# Replacing residues in a minibinder against a bacterial CdiA-CT RNase A domain

The target is a bacterial CdiA-CT RNase A domain-containing protein from Nocardiopsaceae bacterium YIM 96095.

Target sequence: MGGHTLDRHVGKDVEWLRRRAERDDLPQASSFTDQRTAEIAISNSLARNQNRIDNWINDADDAGQLVISKDPAGGNVGPIVRRDGSVKDGRKVTIVLRKDPNSDTGYRVHTAYPDK

Starting minibinder: NEKDKLAEKAAQILVKKALEKLKNFKSDKSLKRDLAEIFLKILEERAGIVSKEVKKIADRAADKAVEFLKKGDEDELLELAYSWFDYLIEKYQ

Structure prediction before any mutation:
């Protein structure tokens, strides 16, 4: 689960997220509270979406990423900082998957973050 | 919900079209113009969104999109695109 999720979306505080939203010209930026929170939220969402992931993996003509957007997380998984300065609780998770023929599952989590 | 799926699809389409434009890369300026145009066309065609404010957002987003696309950072490009489509669809629909 490393990759961009750890870099930008785990353990980041509000000030860091505000700077990232400005730097990368994003309407918002968010982070899981910590690594364990991220792992639980992501694992649960992948399990709930396994049929969709299987269909995407087996579609040999689809070389793109899969976005699982705004999947309920069952609680607050970390802050969302909006460009207007407001801070919201992230109670959903958005996950971006990339195909990876070298992994046991055929895919990897490229990034994931709390969403509203 | 339908708005979430619209933003997902719009972002996937943008990344695909952006990669096609990179194959014919001429200059940063022309790539930025093409990406801004793609962003705006997707918003109009799939969400019915057209405004002067959205045009300004597309121009700025295209600058970052060029940066990510040239680095080969397709997943950062997808996050950028999804984030702005999600925001704009929520705000203007």

All structures and binding outcomes here are computed predictions, not measurements.

## 1. What does D4T do?

Asp4, in the binder's first helix, forms a salt bridge with target Lys70. With threonine there, predicted affinity is about the same, and the starting design remains the running best. Thr4 rests against target Ser69 instead, so the salt bridge appears dispensable.

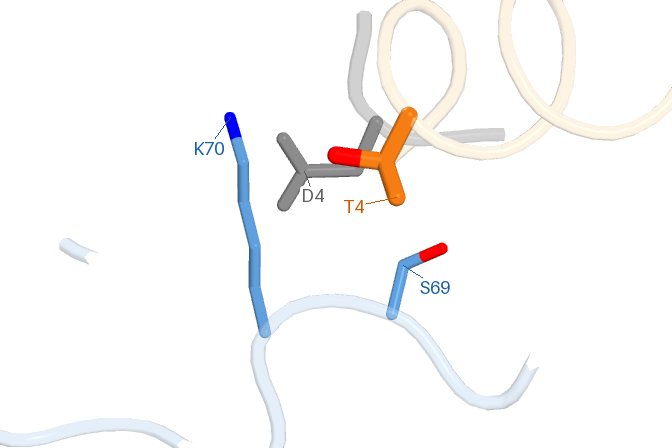
D4T near target Ser69 and Lys70, with the old side chain gray, the new one orange and target residues blue. Each close-up shows one of several predicted models, with close polar atoms joined by dashes; only those that persist from model to model count as bonds in the text.

## 2. How do D4G, K64R and E74Q fare together?

Binder Asp4, Lys64 and Glu74 form salt bridges with target Lys70, Asp24 and Arg98, respectively. The mutant ranks far worse and is dropped. It cannot be placed reliably on the target, so there are no new contacts to interpret, and no single replacement can be blamed.

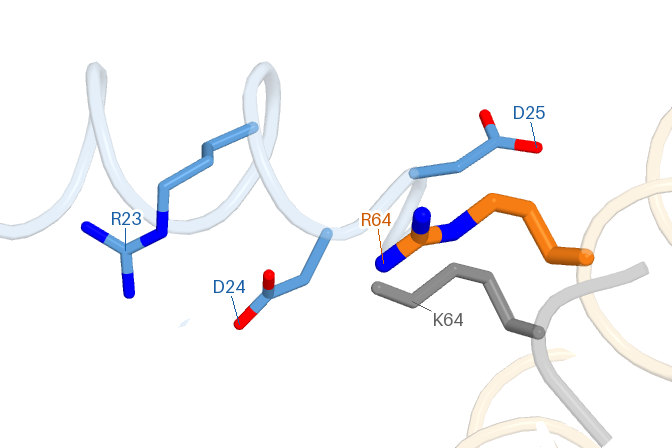
K64R with target Arg23, Asp24 and Asp25.

## 3. What about D4E with R60K?

Binder Asp4 pairs with target Lys70, while Arg60, in helix 3, pairs with target Asp25 and lies near the like-charged Arg83. These replacements are predicted to diminish binding and are not kept. Both preserve charge while altering reach or shape, but the binder's position is too uncertain to show why that matters.

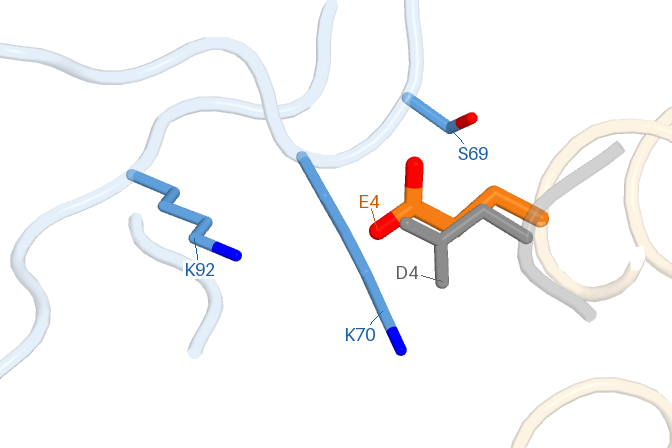
D4E with target Ser69, Lys70 and Lys92.

## 4. What follows from E8Q, V15Q and S83Y?

Binder Glu8 forms a salt bridge with target Arg52, hydrogen-bonds to Ser69 and touches Val67. Binder Val15 grazes target Gln65, and Ser83 meets target Pro27. The mutant ranks worse and is set aside. No dependable complex emerges, so lost charge at 8 and added bulk at 83 are only possible explanations.

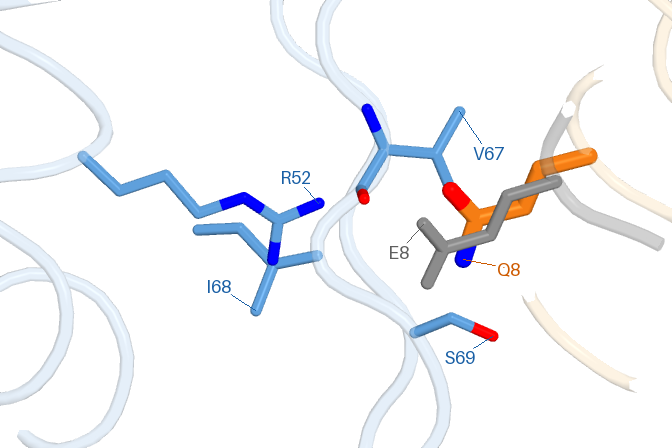
E8Q with target Arg52, Val67, Ile68 and Ser69.

## 5. How does Q12L affect the interface?

Gln12, in the binder's first helix, only brushes the target strand at Gln65, Leu66 and Val67. The modelled interface improves greatly, making this mutant the running best. Leu12 settles against target Gln65 and Val67. A nonpolar side chain probably covers this valine better than an amide, which is costly to remove from water.

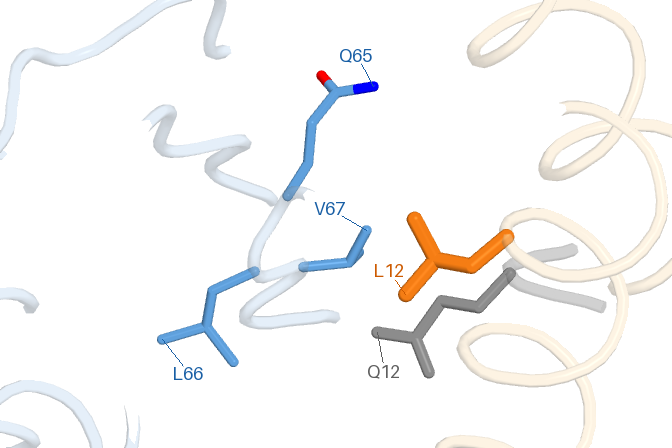
Q12L with target Gln65, Leu66 and Val67.

## 6. What happens with D75A and E76A?

In helix 4, binder Asp75 hydrogen-bonds to target Thr5 and touches His110. Glu76 forms salt bridges with target Arg8 and Arg20 but also sits near the acidic Asp24. Computed binding goes up sharply, and both alanines join the running best.

Ala75 lies against target His110 and Thr111, Ala76 makes little contact, and binder Asp73 now pairs with target Arg8. Thinning a crowded run of acids may ease repulsion, and alanine favors a helix. The two contributions cannot be separated here.

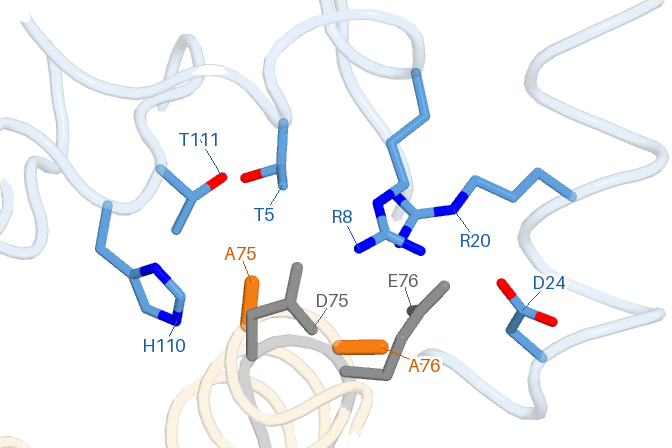
D75A and E76A with target Thr5, Arg8, Arg20, Asp24, His110 and Thr111.

## 7. Where do L78M and S83T lead?

Binder Leu78 contacts target Val67 and Val96, and Ser83 contacts target Pro27. Predicted affinity hardly moves, so the running best stands. Met78 reaches target Gln65 as well as both valines, while Thr83 stays on the proline. Each replacement seems to do much the same job as its predecessor.

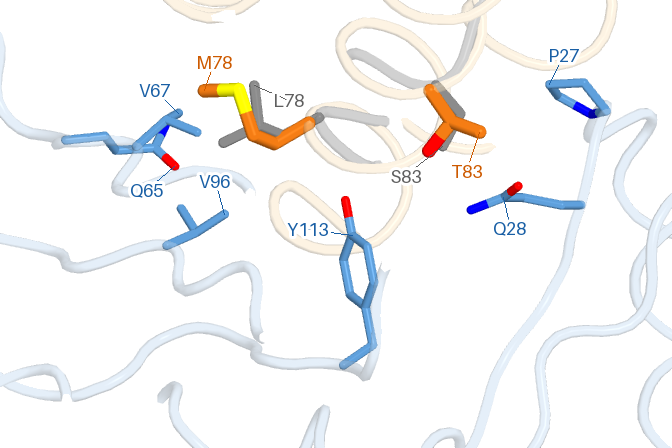
L78M and S83T with target Pro27, Gln28, Gln65, Val67, Val96 and Tyr113.

## 8. What is the effect of W84Y?

Binder Trp84 covers the target loop from Asp25 to Pro27 and hydrogen-bonds to the Asp25 backbone. The modelled interface deteriorates, and tryptophan stays. Tyr84 keeps the hydrogen bond but loses contact with target Leu26, suggesting that the broader indole ring matters for covering this loop.

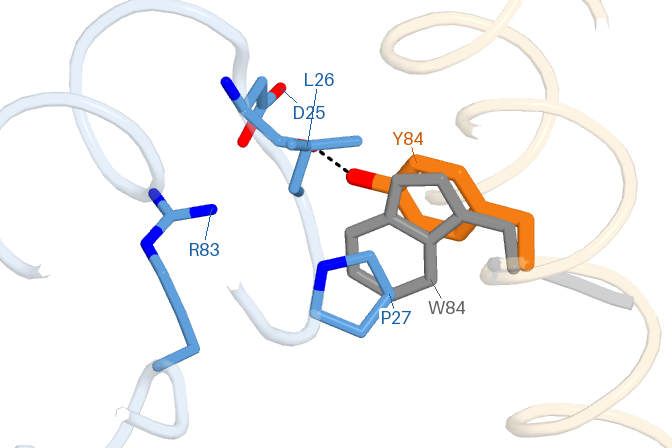
W84Y with target Asp25, Leu26, Pro27 and Arg83.

## 9. What does K64F change?

Binder Lys64 now hydrogen-bonds to the backbone of target Arg23 and touches Asp24. The mutant ranks about level and is not adopted. Phe64 lies against target Asp24 and Asp25, so added surface contact may offset the lost hydrogen bond and charge.

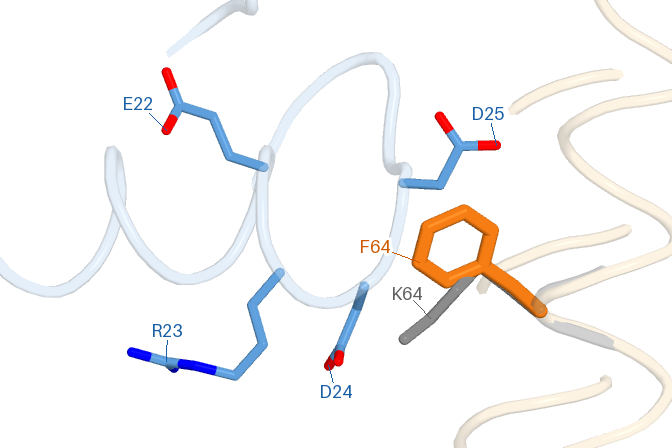
K64F with target Glu22, Arg23, Asp24 and Asp25.

## 10. How does E74Q fare alone?

Binder Glu74 forms a salt bridge with target Arg98. Computed binding is essentially unchanged, as is the running best. Gln74 only skims target Gln65, Arg98 and His110. The salt bridge seems to add little, and this replacement alone is unlikely to explain mutant 2.

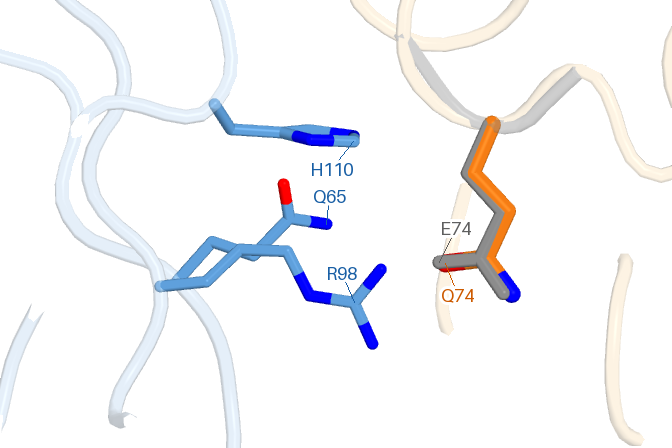
E74Q with target Gln65, Arg98 and His110.

## 11. What comes of E74D, A75S and S83T?

Binder Glu74 pairs with target Arg98, Ala75 sits against His110 and Thr111, and Ser83 touches Pro27. Predicted affinity is lower, and the mutant is discarded. Asp74 and Thr83 retain their partners, while Ser75 adds hydrogen bonds to target Arg8 and His110. The contacts do not explain the loss, though all three new residues favor helices less than the old ones.

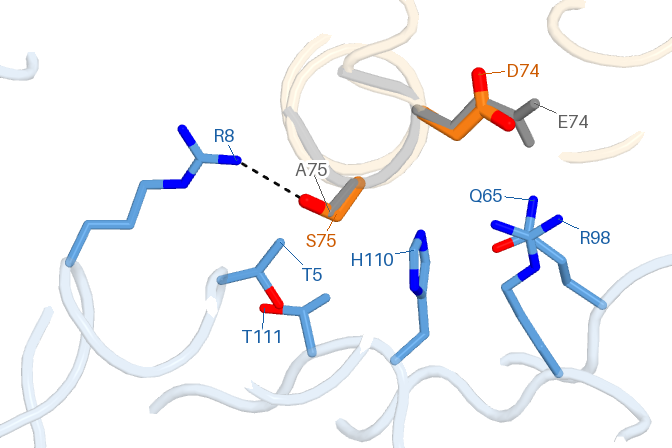
A75S and E74D with target Thr5, Arg8, Gln65, Arg98, His110 and Thr111.

## 12. How do L12F and E79L play out?

Binder Leu12 rests on target Gln65 and Val67. Binder Glu79 hydrogen-bonds to target His9, forms a salt bridge with Arg20 and touches Tyr113. The modelled interface deteriorates badly, so neither is kept.

Phe12 finds no stable contact, and Leu79 meets target Leu26 and Tyr113 without either polar link. The ring may fit poorly, the polar partners may be left unsatisfied, or both.

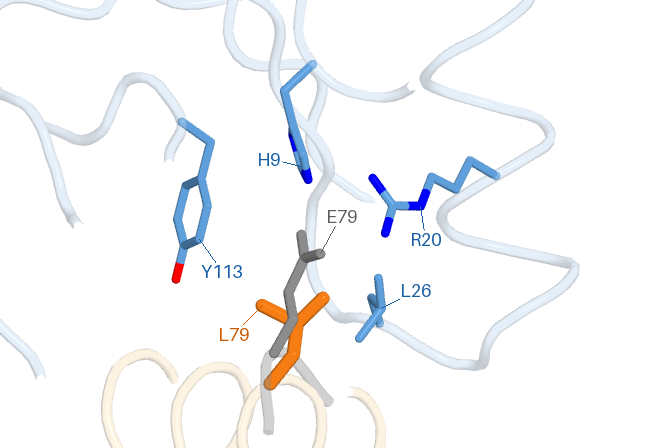
E79L with target His9, Arg20, Leu26 and Tyr113.

## 13. What do L80F and Y82T do?

Binder Leu80 touches target Leu26, while Tyr82 lies against target Ser69 and hydrogen-bonds to it. Computed binding falls steeply, leaving the running best in place.

Phe80 contacts target Asp25 and Leu26, but Thr82 merely grazes Tyr113. Binder Glu8 also loses a hydrogen bond to target Ser69, and Trp84 leaves target Leu26. Threonine probably cannot reach the strand, and phenylalanine may crowd the tryptophan.

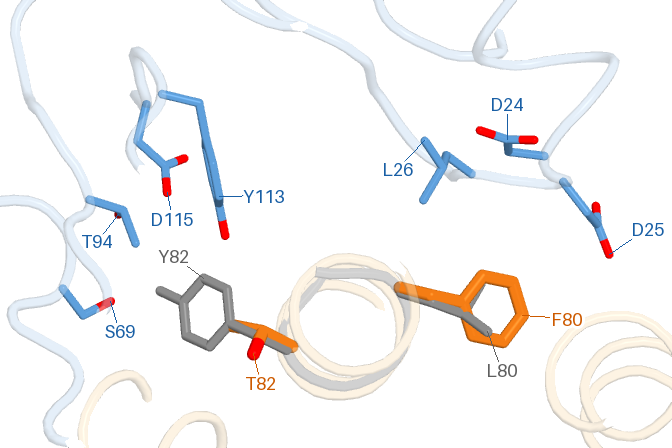
L80F and Y82T with target Asp24, Asp25, Leu26, Ser69, Thr94, Tyr113 and Asp115.

## 14. What about D4H, D73Y and W84V?

Binder Asp4 and the loop residue Asp73 pair with target Lys70 and Arg8, and Trp84 spans target Asp25 to Pro27. This mutant ranks far worse and goes no further. Its placement is unreliable. Losing the indole is a plausible cause given W84Y, but the other replacements may contribute.

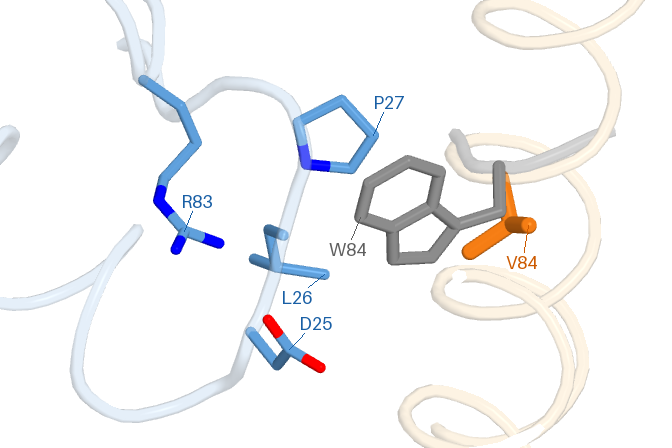
W84V with target Asp25, Leu26, Pro27 and Arg83.

## 15. How do D4N, A61V and L78M fare?

Binder Asp4 pairs with target Lys70, Ala61 just reaches Asp25, and Leu78 sits on Val67 and Val96. Together the replacements are predicted to boost binding, and all three enter the running best.

Asn4 still touches target Lys70, Val61 has no lasting target contact, and Met78 adds Gln65. Binder Tyr82 also gains target Thr94. Fuller coverage of the strands may help, but mutant 7 makes similar contacts without a gain, so the cause remains open.

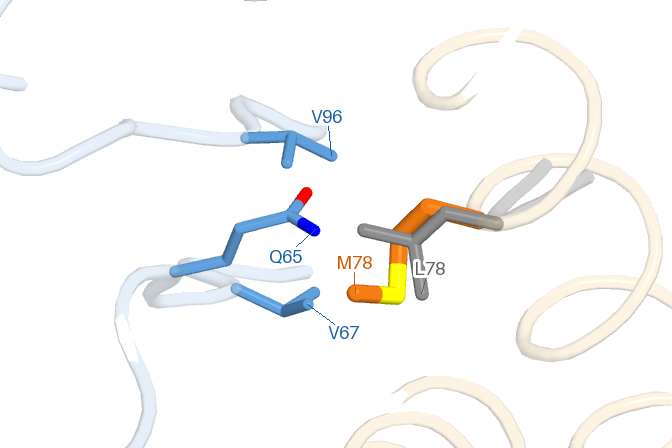
L78M with target Gln65, Val67 and Val96.

## 16. What happens with E8I, M78Y and L80G?

Binder Glu8 engages target Arg52, Val67 and Ser69; Met78 covers Gln65, Val67 and Val96; and Leu80 meets Leu26. Predicted affinity is much lower, and the mutant is rejected.

Ile8 has no consistent contact, Tyr78 retains only target Val67, and Gly80 scarcely reaches Leu26. Binder Leu12 and Tyr82 lose strand contacts too. Several supports appear to give way together, so none can be singled out.

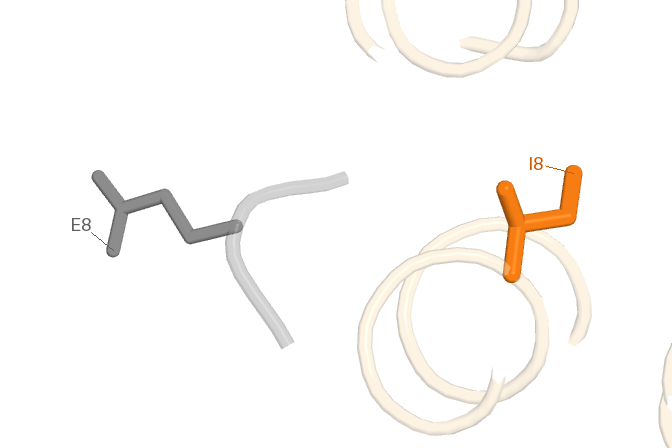
E8I, with the old binder laid onto the new pose and no target residue close enough to draw.

## 17. Where do R60Q, A76L and E79N lead?

Binder Arg60 and Glu79 form salt bridges with target Asp25 and Arg20, Glu79 also bonds to His9, and Ala76 brushes Arg8. Computed binding goes down, so the running best holds.

Gln60 makes only faint contact with target Asp25, and Leu76 leans on Arg8. Asn79 hydrogen-bonds to Arg20 but loses His9. Giving up these charge pairs probably outweighs the added packing.

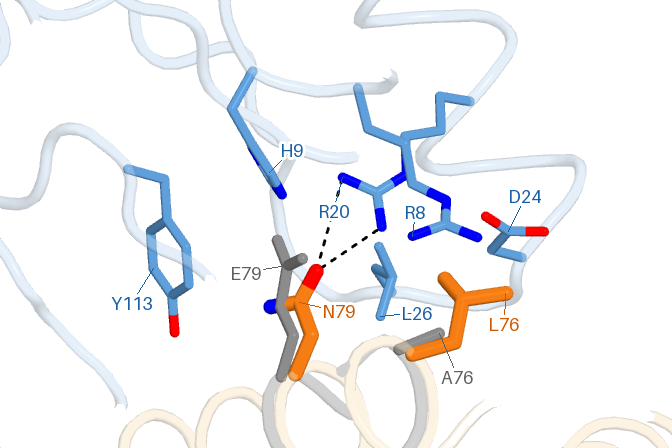
E79N and A76L with target Arg8, His9, Arg20, Asp24, Leu26 and Tyr113.

## 18. What do A75D and A76V change?

Binder Ala75 contacts target His110 and Thr111, with a backbone hydrogen bond to the histidine, and Ala76 lightly touches Arg8. The mutant ranks about the same, and the alanines stay.

Asp75 keeps those contacts and pairs with target Arg8, which binder Asp73 gives up, while Val76 rests against that arginine. One salt bridge seems to substitute for another. Tolerance of Asp75 hints that removing Glu76 matters more in mutant 6, though the surrounding sequence differs.

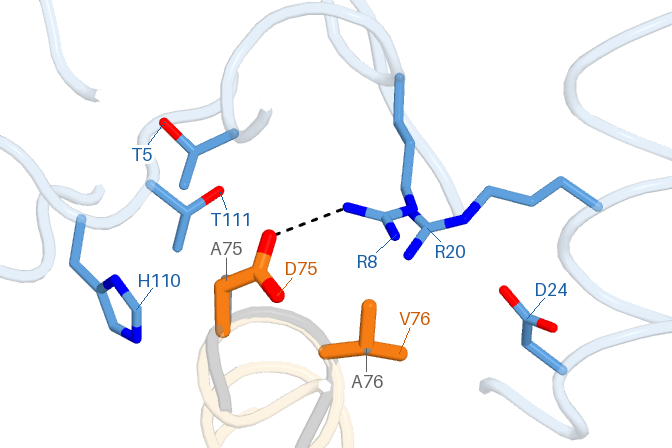
A75D and A76V with target Thr5, Arg8, Arg20, Asp24, His110 and Thr111.

## 19. What does E74I do?

Binder Glu74 still pairs with target Arg98. The modelled interface holds roughly steady, and the replacement is not taken up. Ile74 touches target His110 instead, while binder Met78 loses target Val67. As with E74Q, the charge appears optional.

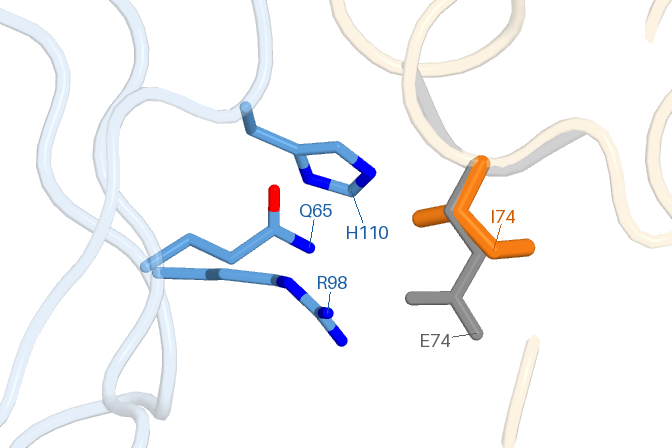
E74I with target Gln65, Arg98 and His110.

## What does this target want from a binder?

The best design overall is mutant 15, carrying D4N, Q12L, A61V, D75A, E76A and L78M. It ranks far better than the start, and its interface is predicted with confidence.

Final sequence: NEKNKLAEKAALILVKKALEKLKNFKSDKSLKRDLAEIFLKILEERAGIVSKEVKKIADRVADKAVEFLKKGDEAALMELAYSWFDYLIEKYQ

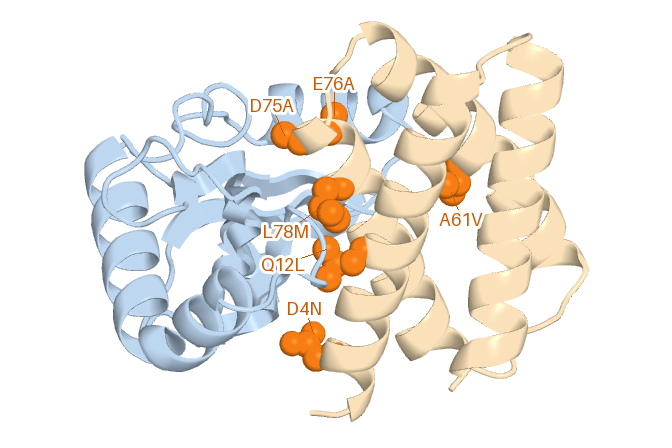
The final complex, with the target pale blue, the binder pale orange and side chains that differ from the start as orange spheres.

The predictions favor flexible nonpolar side chains over the target strands around Val67 and Val96: leucine at binder position 12, and methionine or leucine at 78. On the target loop from Asp25 to Pro27, they favor tryptophan at 84, with leucine at 80 beside it. Single replacements support Leu12 and Trp84 most directly. Alanines at 75 and 76 suit the area around target Arg8 and His110, although aspartate with valine does about as well.

The polar contacts that look worth keeping are binder Glu8 with target Arg52 and Ser69, Glu79 with His9 and Arg20, Tyr82 with Ser69, and Arg60 with Asp25. That evidence comes only from combined replacements. Binder positions 4, 64 and 74 can each lose their charge at little predicted cost.

The predictions argue against shrinking Trp84 or restoring the Asp75 and Glu76 pair. Less directly, they discourage aromatic rings at 12, 78 or 80 and a short side chain at 82. A modelled salt bridge is not, by itself, a reason to keep a residue.